Interviewer: The target is a ParB/Sulfiredoxin domain-containing protein from Zooshikella.

Target sequence: MSNDYGYDIKLINVNKIIATEHHCKEHAYKLSQIIKVESVWTDPLIIEKNKFFVMDGHHRLAAAQLLGFSYIPCILLEYSDTRLSVSSWRSEFEITESLINQYVQKQALLPYKTTRHTLNPKPKKIKITINELTQNESTCSYAF

Starting minibinder: MEVKSDEEFIEFLDEFEKAFFKEDEEEAQELAIAMAKAIAKGYPFLASDFIKLIKAYQNRDPKGVMFYVKIMSAKLRARSQ

The structures here are computed, so every effect on binding is a prediction rather than a measurement.

Is K37R with K63H predicted to be deleterious to binding?

Designer: No, neutral, so the working design stays. The binder's Lys63 forms a salt bridge with the target's Glu26, which histidine only grazes. The binder's Arg37 brushes the target's Leu99, where lysine has no steady contact. That salt bridge looks dispensable.

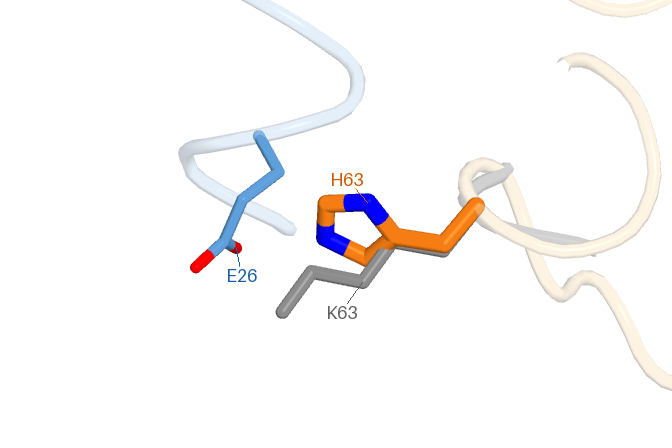
K63H beside the target's Glu26, with the old side chain gray, the new one orange and target residues blue. Here and below, any dashes link polar atoms that lie close in one sampled model; the discussion ignores those that don't recur across predictions.

Interviewer: Is E23D with Q29E a predicted improvement?

Designer: No, a step backward, and the binder cannot be placed reliably. Its Glu23, in a loop, lies against the target's His27 and Trp89 and hydrogen-bonds to His59 and, through backbone, Arg116. Its Gln29 skims the target's Glu92. Shortening the first might strain those bonds, and charging the second might repel Glu92.

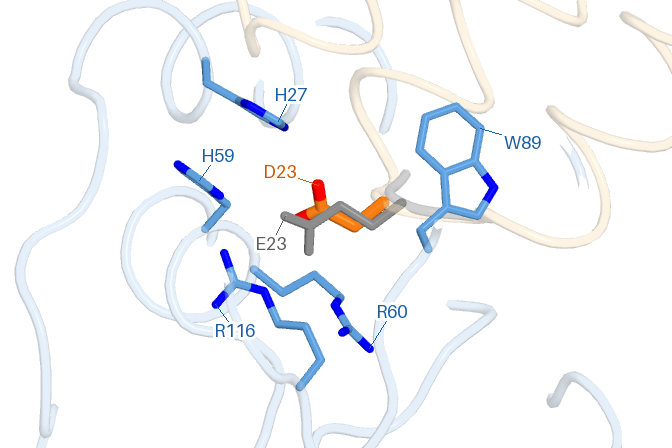
E23D with the target's His27, His59, Arg60, Trp89 and Arg116.

Interviewer: Should I expect F21Y, E23H and P62R to boost binding?

Designer: No, expect a decline, again without a dependable pose. The binder's Phe21, Glu23 and Pro62 all touch the target's His27, and Phe21 also meets Lys30, Leu31 and Ile34. Altering that whole cluster leaves the cause unclear.

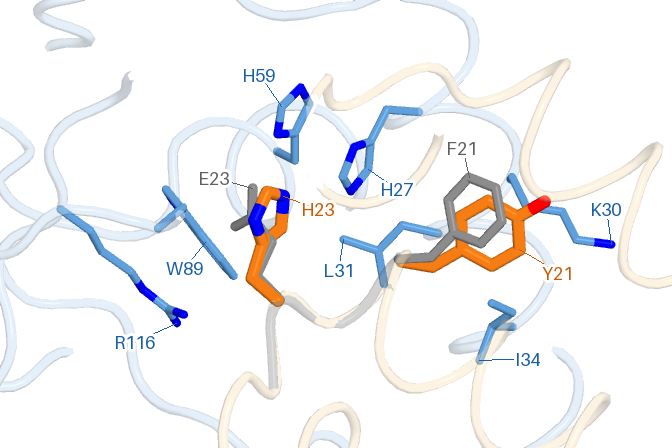
E23H and F21Y laid onto the earlier pose, with the target's His27, Lys30, Leu31, Ile34, His59, Trp89 and Arg116.

Interviewer: Would K22W with E25L strengthen the modelled grip?

Designer: Yes, greatly, and this becomes the working design. At the end of the binder's first helix, Lys22 pairs with the target's Glu38, whereas tryptophan spreads across Leu31, Ile35, Trp41, Asp43 and Arg60. In the binder's second helix, Glu25 sits near the target's like-charged Glu92; leucine keeps the Trp89 contact and rests against Glu92 and Arg116. Burying more nonpolar surface and removing a repulsion could both contribute.

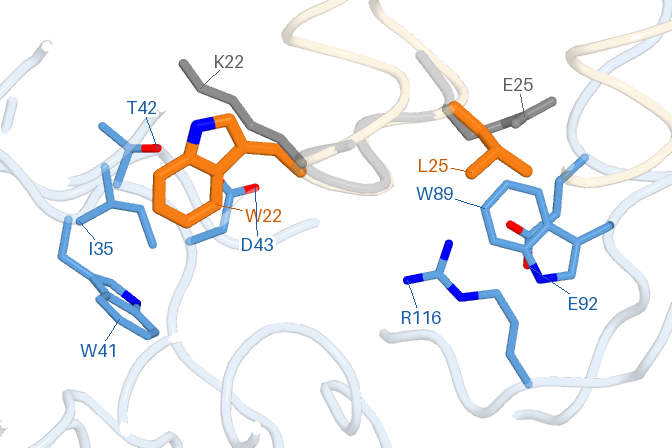
K22W and E25L with the target's Ile35, Trp41, Thr42, Asp43, Trp89, Glu92 and Arg116.

Interviewer: Is the binder predicted to bind better with F20Y and E23D?

Designer: No, worse. The binder's Tyr20 leans on the target's His27 just as phenylalanine does. Its Asp23 keeps glutamate's links to the target's Arg60 and Arg116 but loses His27 and His59. In this setting, the shorter acid may not reach far enough.

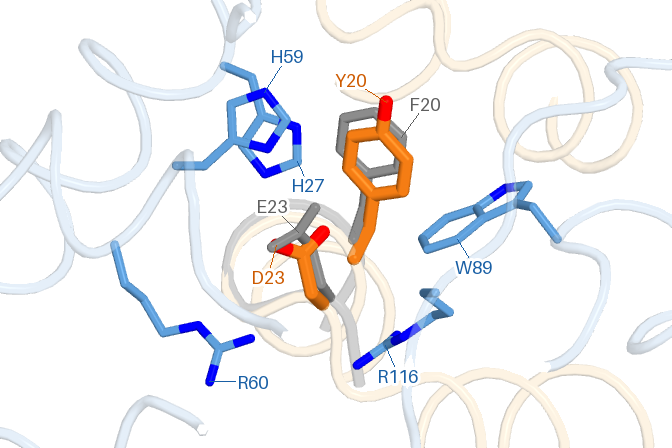
E23D and F20Y with the target's His27, His59, Arg60, Trp89 and Arg116.

Interviewer: Is computed binding better after E23K and A47Y, or not?

Designer: It's far worse, with no credible placement. Lysine puts a positive charge where the binder's Glu23 pairs with the target's Arg60. Tyrosine adds bulk where Ala47, in the binder's third helix, meets the target's Val104. Repulsion or crowding could be responsible.

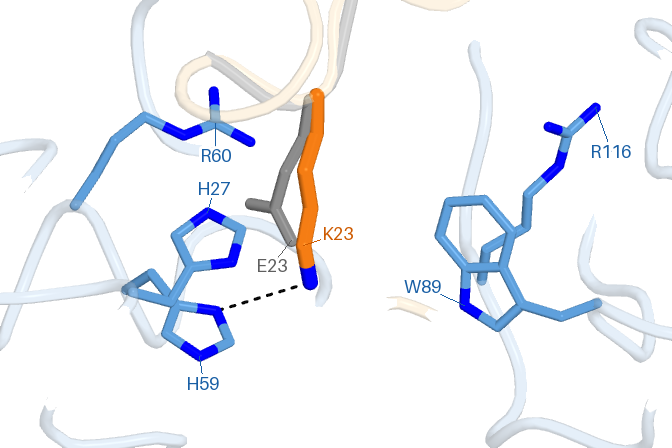
E23K with the target's His27, His59, Arg60, Trp89 and Arg116.

Interviewer: Is F21S with A28G predicted to harm binding?

Designer: Yes, severely, and the pose becomes uncertain. Serine is too small and polar to cover the target's His27, Lys30, Leu31 and Ile34 as the binder's Phe21 does. The binder's Ala28 hardly reaches the target's Phe93, but glycine could also loosen that binder helix.

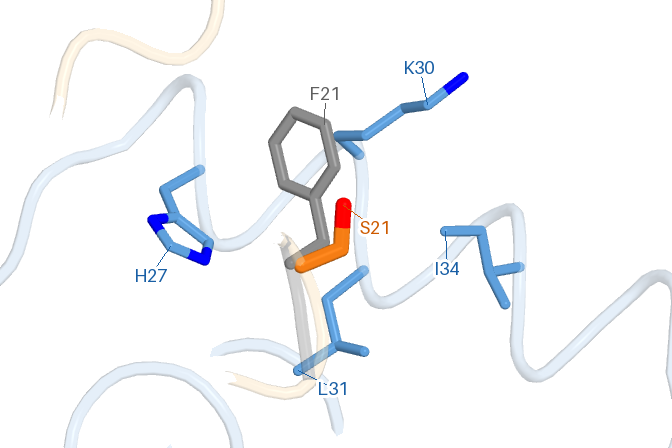
F21S with the target's His27, Lys30, Leu31 and Ile34.

Interviewer: Does K37D with M66Q improve on the working design in the predictions?

Designer: No, they are roughly equal, and neither mutation is kept. The binder's Asp37 gives up most of lysine's contact with the target's Tyr103. In the binder's fourth helix, Gln66 lies along the target's Lys30 as methionine does, suggesting that a polar side chain is tolerated there.

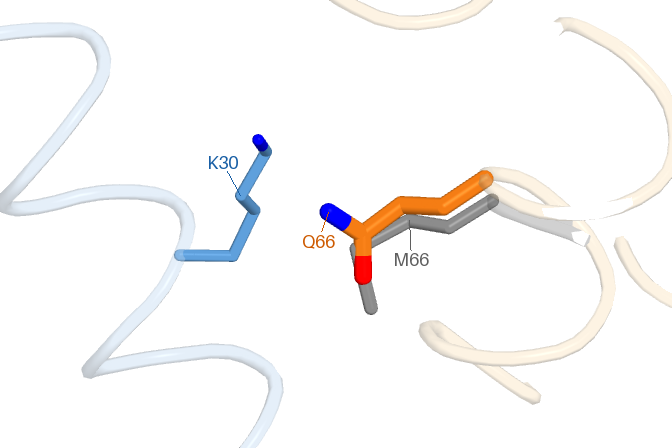
M66Q beside the target's Lys30.

Interviewer: Should I expect a boost from A36V and K55R?

Designer: No, expect no change, so the working design stands. The binder's Val36 settles against the target's Tyr103, which alanine only skims, and its Arg55 gains a salt bridge to the target's Glu97 that lysine lacks. Contacts with the target's Leu99 and Val104 disappear, perhaps cancelling those gains.

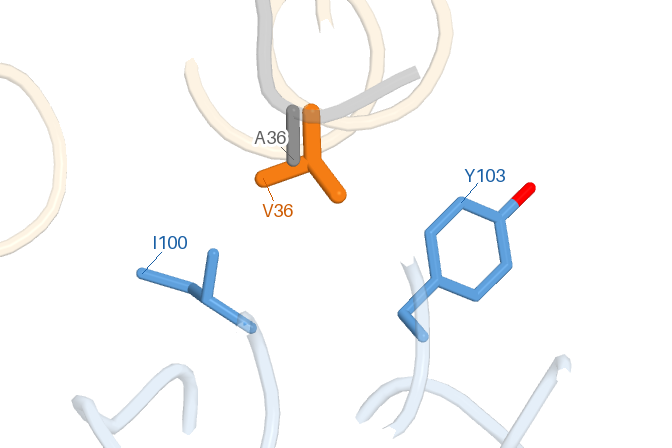
A36V with the target's Ile100 and Tyr103.

Interviewer: Would E23D, R60E and K63S tighten the predicted hold?

Designer: Yes, and all are carried forward. The binder's Asp23 keeps the hydrogen bond to the target's His59 and forms a salt bridge with Arg116 instead of Arg60. The binder's own Arg60 touches the target's Trp89; as glutamate, it hydrogen-bonds to His27. Its Ser63 hydrogen-bonds to the target's Glu26, where lysine now merely rests. Since E23D also appears in poorer variants, its value may depend on the accompanying mutations.

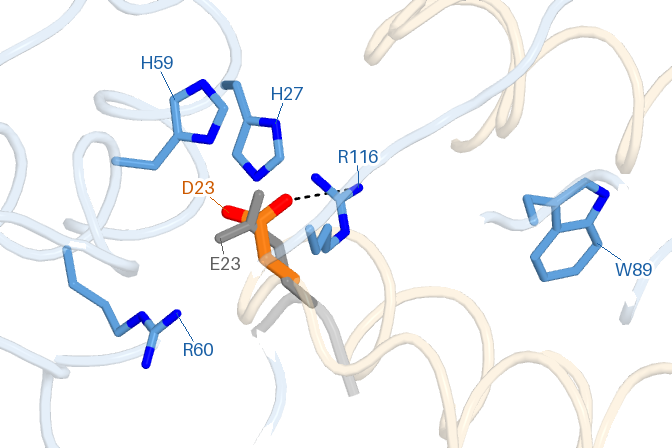
E23D with the target's His27, His59, Arg60, Trp89 and Arg116.

Interviewer: Does the modelled binder do better with D23E, Q58E and E60G?

Designer: No, worse. The binder's Glu23 still engages the target's His59 and Arg116. However, its Gly60 loses glutamate's bond to the target's His27, and its Glu58 trades the target's Trp89 and a backbone hydrogen bond with Thr114 for Phe93 and Leu110. Those lost bonds plausibly matter.

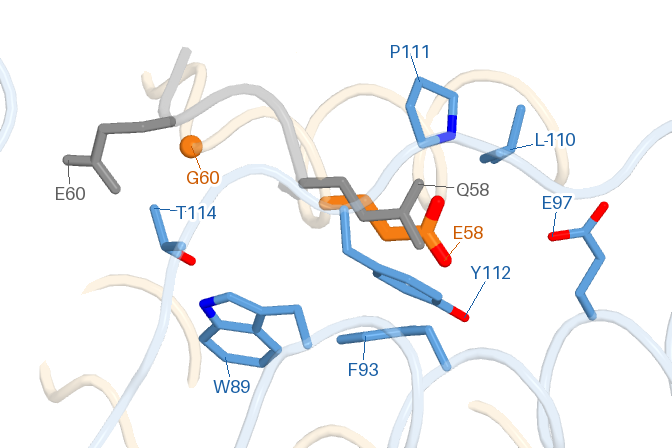
Q58E and E60G with the target's Trp89, Phe93, Glu97, Leu110, Pro111, Tyr112 and Thr114.

Interviewer: Is predicted binding better after F20Y and M66E, or not?

Designer: Better, yes, and both join the working design. The binder's Tyr20 retains phenylalanine's contacts with the target's His27 and adds a hydrogen bond, absent in the earlier F20Y variant. Its Glu66 lies along the target's Lys30 and adds a salt bridge that neither methionine nor glutamine can make. Either could explain the gain.

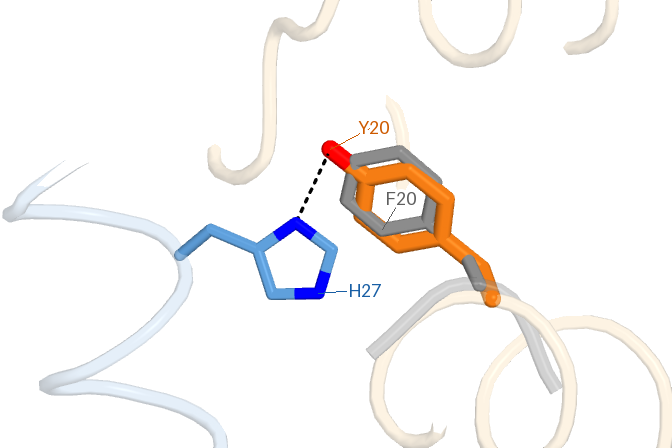
F20Y beside the target's His27.

Interviewer: Is W22H with L25I deleterious in the predictions?

Designer: Yes. The binder's His22 keeps the target's Leu31 and Asp43 and gains a backbone hydrogen bond with Arg60, but loses tryptophan's reach to Ile35 and Trp41. Its Ile25 keeps most of leucine's contacts, dropping the target's Ser87. The smaller ring probably covers this patch less well, though the mutations aren't separated.

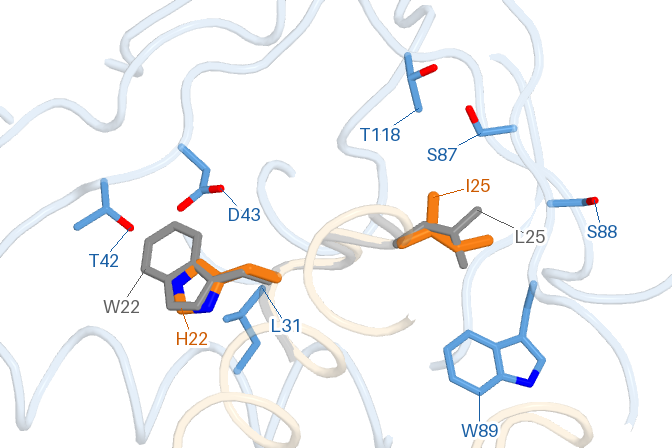
W22H and L25I with the target's Leu31, Thr42, Asp43, Ser87, Ser88, Trp89 and Thr118.

Interviewer: Is D23M with E26P a computed improvement?

Designer: No, a step backward, and the pose moves. The binder's Met23 touches the target's His27 and Tyr112 but gives up aspartate's His59 bond and Arg116 salt bridge. The binder's Glu26 only brushes the target's Lys122, and proline has no steady contact. Losing the acid at 23 may hurt, as may proline's effect on the second helix.

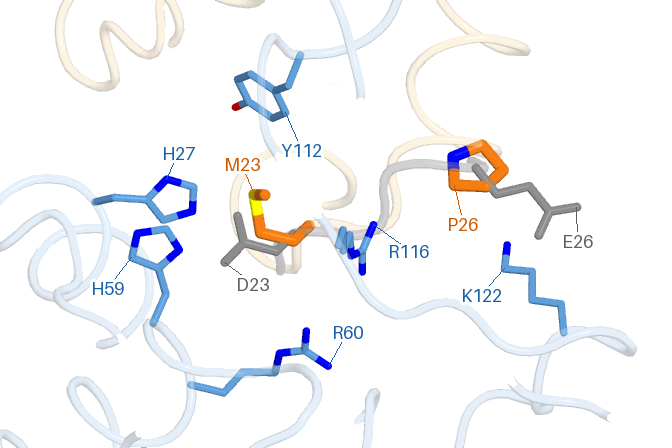
D23M and E26P with the target's His27, His59, Arg60, Tyr112, Arg116 and Lys122.

Interviewer: Should I expect W22S with L25S to boost binding?

Designer: No, expect a steep decline, with no trustworthy pose. The binder's Trp22 covers the target's Leu31, Ile35 and Trp41, while its Leu25 meets the target's Trp89 and neighbours. Small polar serines presumably leave both surfaces bare.

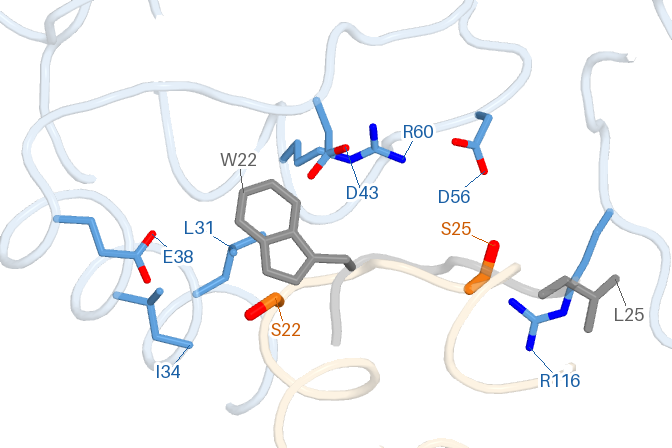
W22S and L25S with the target's Leu31, Ile34, Glu38, Asp43, Asp56, Arg60 and Arg116.

Interviewer: Would F21M with I54L strengthen the predicted grip?

Designer: No, they weaken it. The binder's Met21 keeps the target's Lys30, Leu31 and Ile34 and the backbone bond with His27, but no longer nestles against that histidine. Its Leu54 loses isoleucine's contact with the target's Phe93 and just skims Ile95. Both forfeit contact with a ring, which may explain the loss.

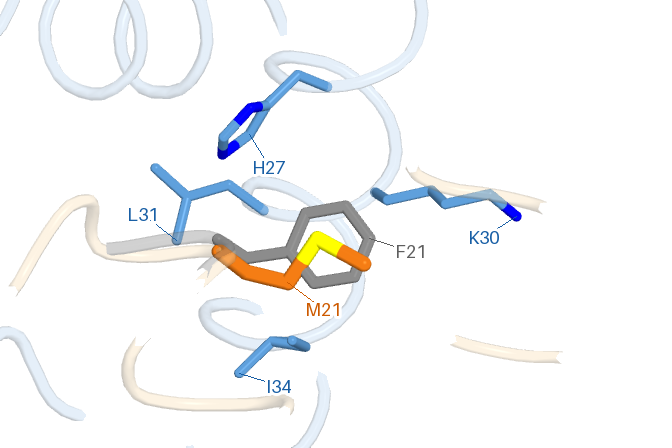
F21M with the target's His27, Lys30, Leu31 and Ile34.

Interviewer: Is the binder expected to bind better with Y20F, W22K and D23E?

Designer: No, far worse. The binder's Phe20 loses tyrosine's hydrogen bonds with the target's His27, and its Glu23 keeps the target's His59 but drops the Arg116 salt bridge. Its Lys22 bonds to the target's Glu38 and Thr42, abandoning the surface tryptophan covers. This fits the idea that polar contacts cannot replace that large ring, although the other reversals may share the cost.

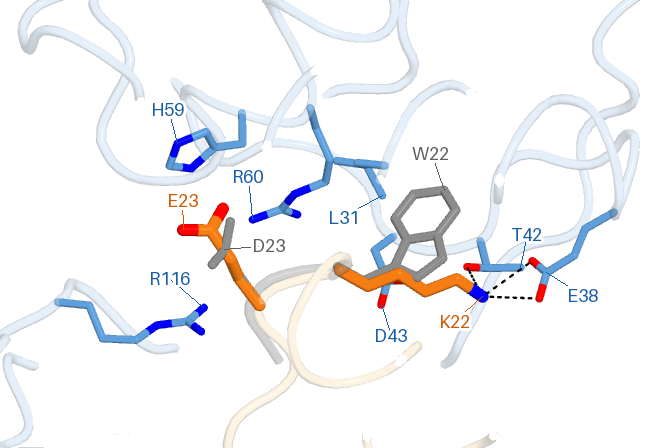
W22K and D23E with the target's Leu31, Glu38, Thr42, Asp43, His59, Arg60 and Arg116.

Interviewer: Is modelled binding better after I39V and Q58K, or not?

Designer: Better, yes, and both are kept. The binder's Ile39 grazes the target's Tyr103 and its Gln58 touches the target's Phe93 and Tyr112, yet neither replacement has a steady contact, so local contacts don't explain the gain. The pose shifts: the binder's Glu27 pairs with the target's Lys125 and its Glu60 bonds to Tyr112, while its Tyr20 loses one bond to His27 and its Asp23 loses the Arg116 salt bridge.

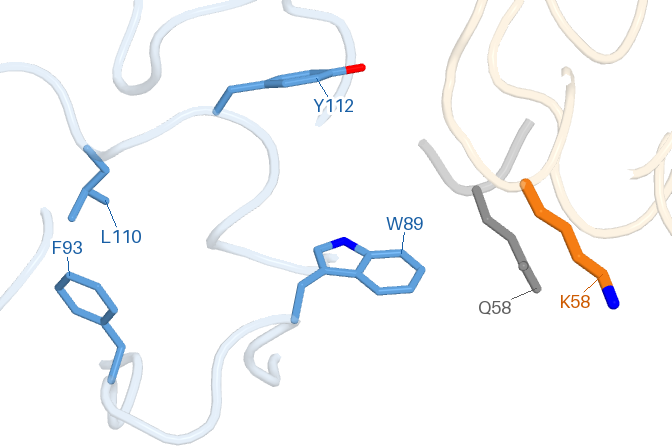
Q58K with the target's Trp89, Phe93, Leu110 and Tyr112.

Interviewer: Which design comes out best overall?

Designer: That one, with a confidently modelled interface and far better predicted binding than the start. It carries F20Y, K22W, E23D, E25L, I39V, Q58K, R60E, K63S and M66E.

Final sequence: MEVKSDEEFIEFLDEFEKAYFWDDLEEAQELAIAMAKAVAKGYPFLASDFIKLIKAYKNEDPSGVEFYVKIMSAKLRARSQ

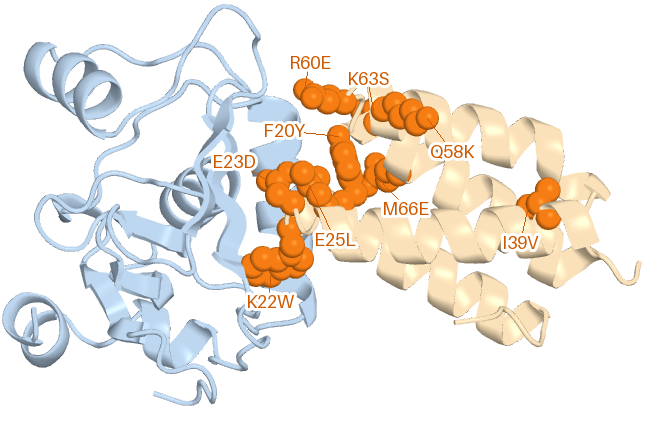
The final complex, with the target pale blue, the binder pale orange and side chains that differ from the start as orange spheres.

Interviewer: What does this target want from a binder?

Designer: The predictions favor a core at binder positions 20 to 25. It has an aromatic ring at 20 against the target's His27, phenylalanine at 21 over His27, Lys30, Leu31 and Ile34, tryptophan at 22 reaching Ile35 and Trp41, an acid at 23 bonding to His59, and leucine at 25 against Trp89.

Around that core, they favor complementary polar groups: binder acids at 24 and 27 facing the target's Lys125, at 60 facing Tyr112 and Lys113, and at 66 facing Lys30. The binder's Lys18 pairs with the target's Glu38, and its Ser63 bonds to the target's Glu26.

They disfavor variants that shrink the binder's side chains at 21, 22 or 25, remove the acid at 23 or 60, or put glycine or proline in the second helix. Because mutations always come in groups here, these preferences are inferences, and close choices such as aspartate or glutamate at 23 appear to depend on the rest of the design.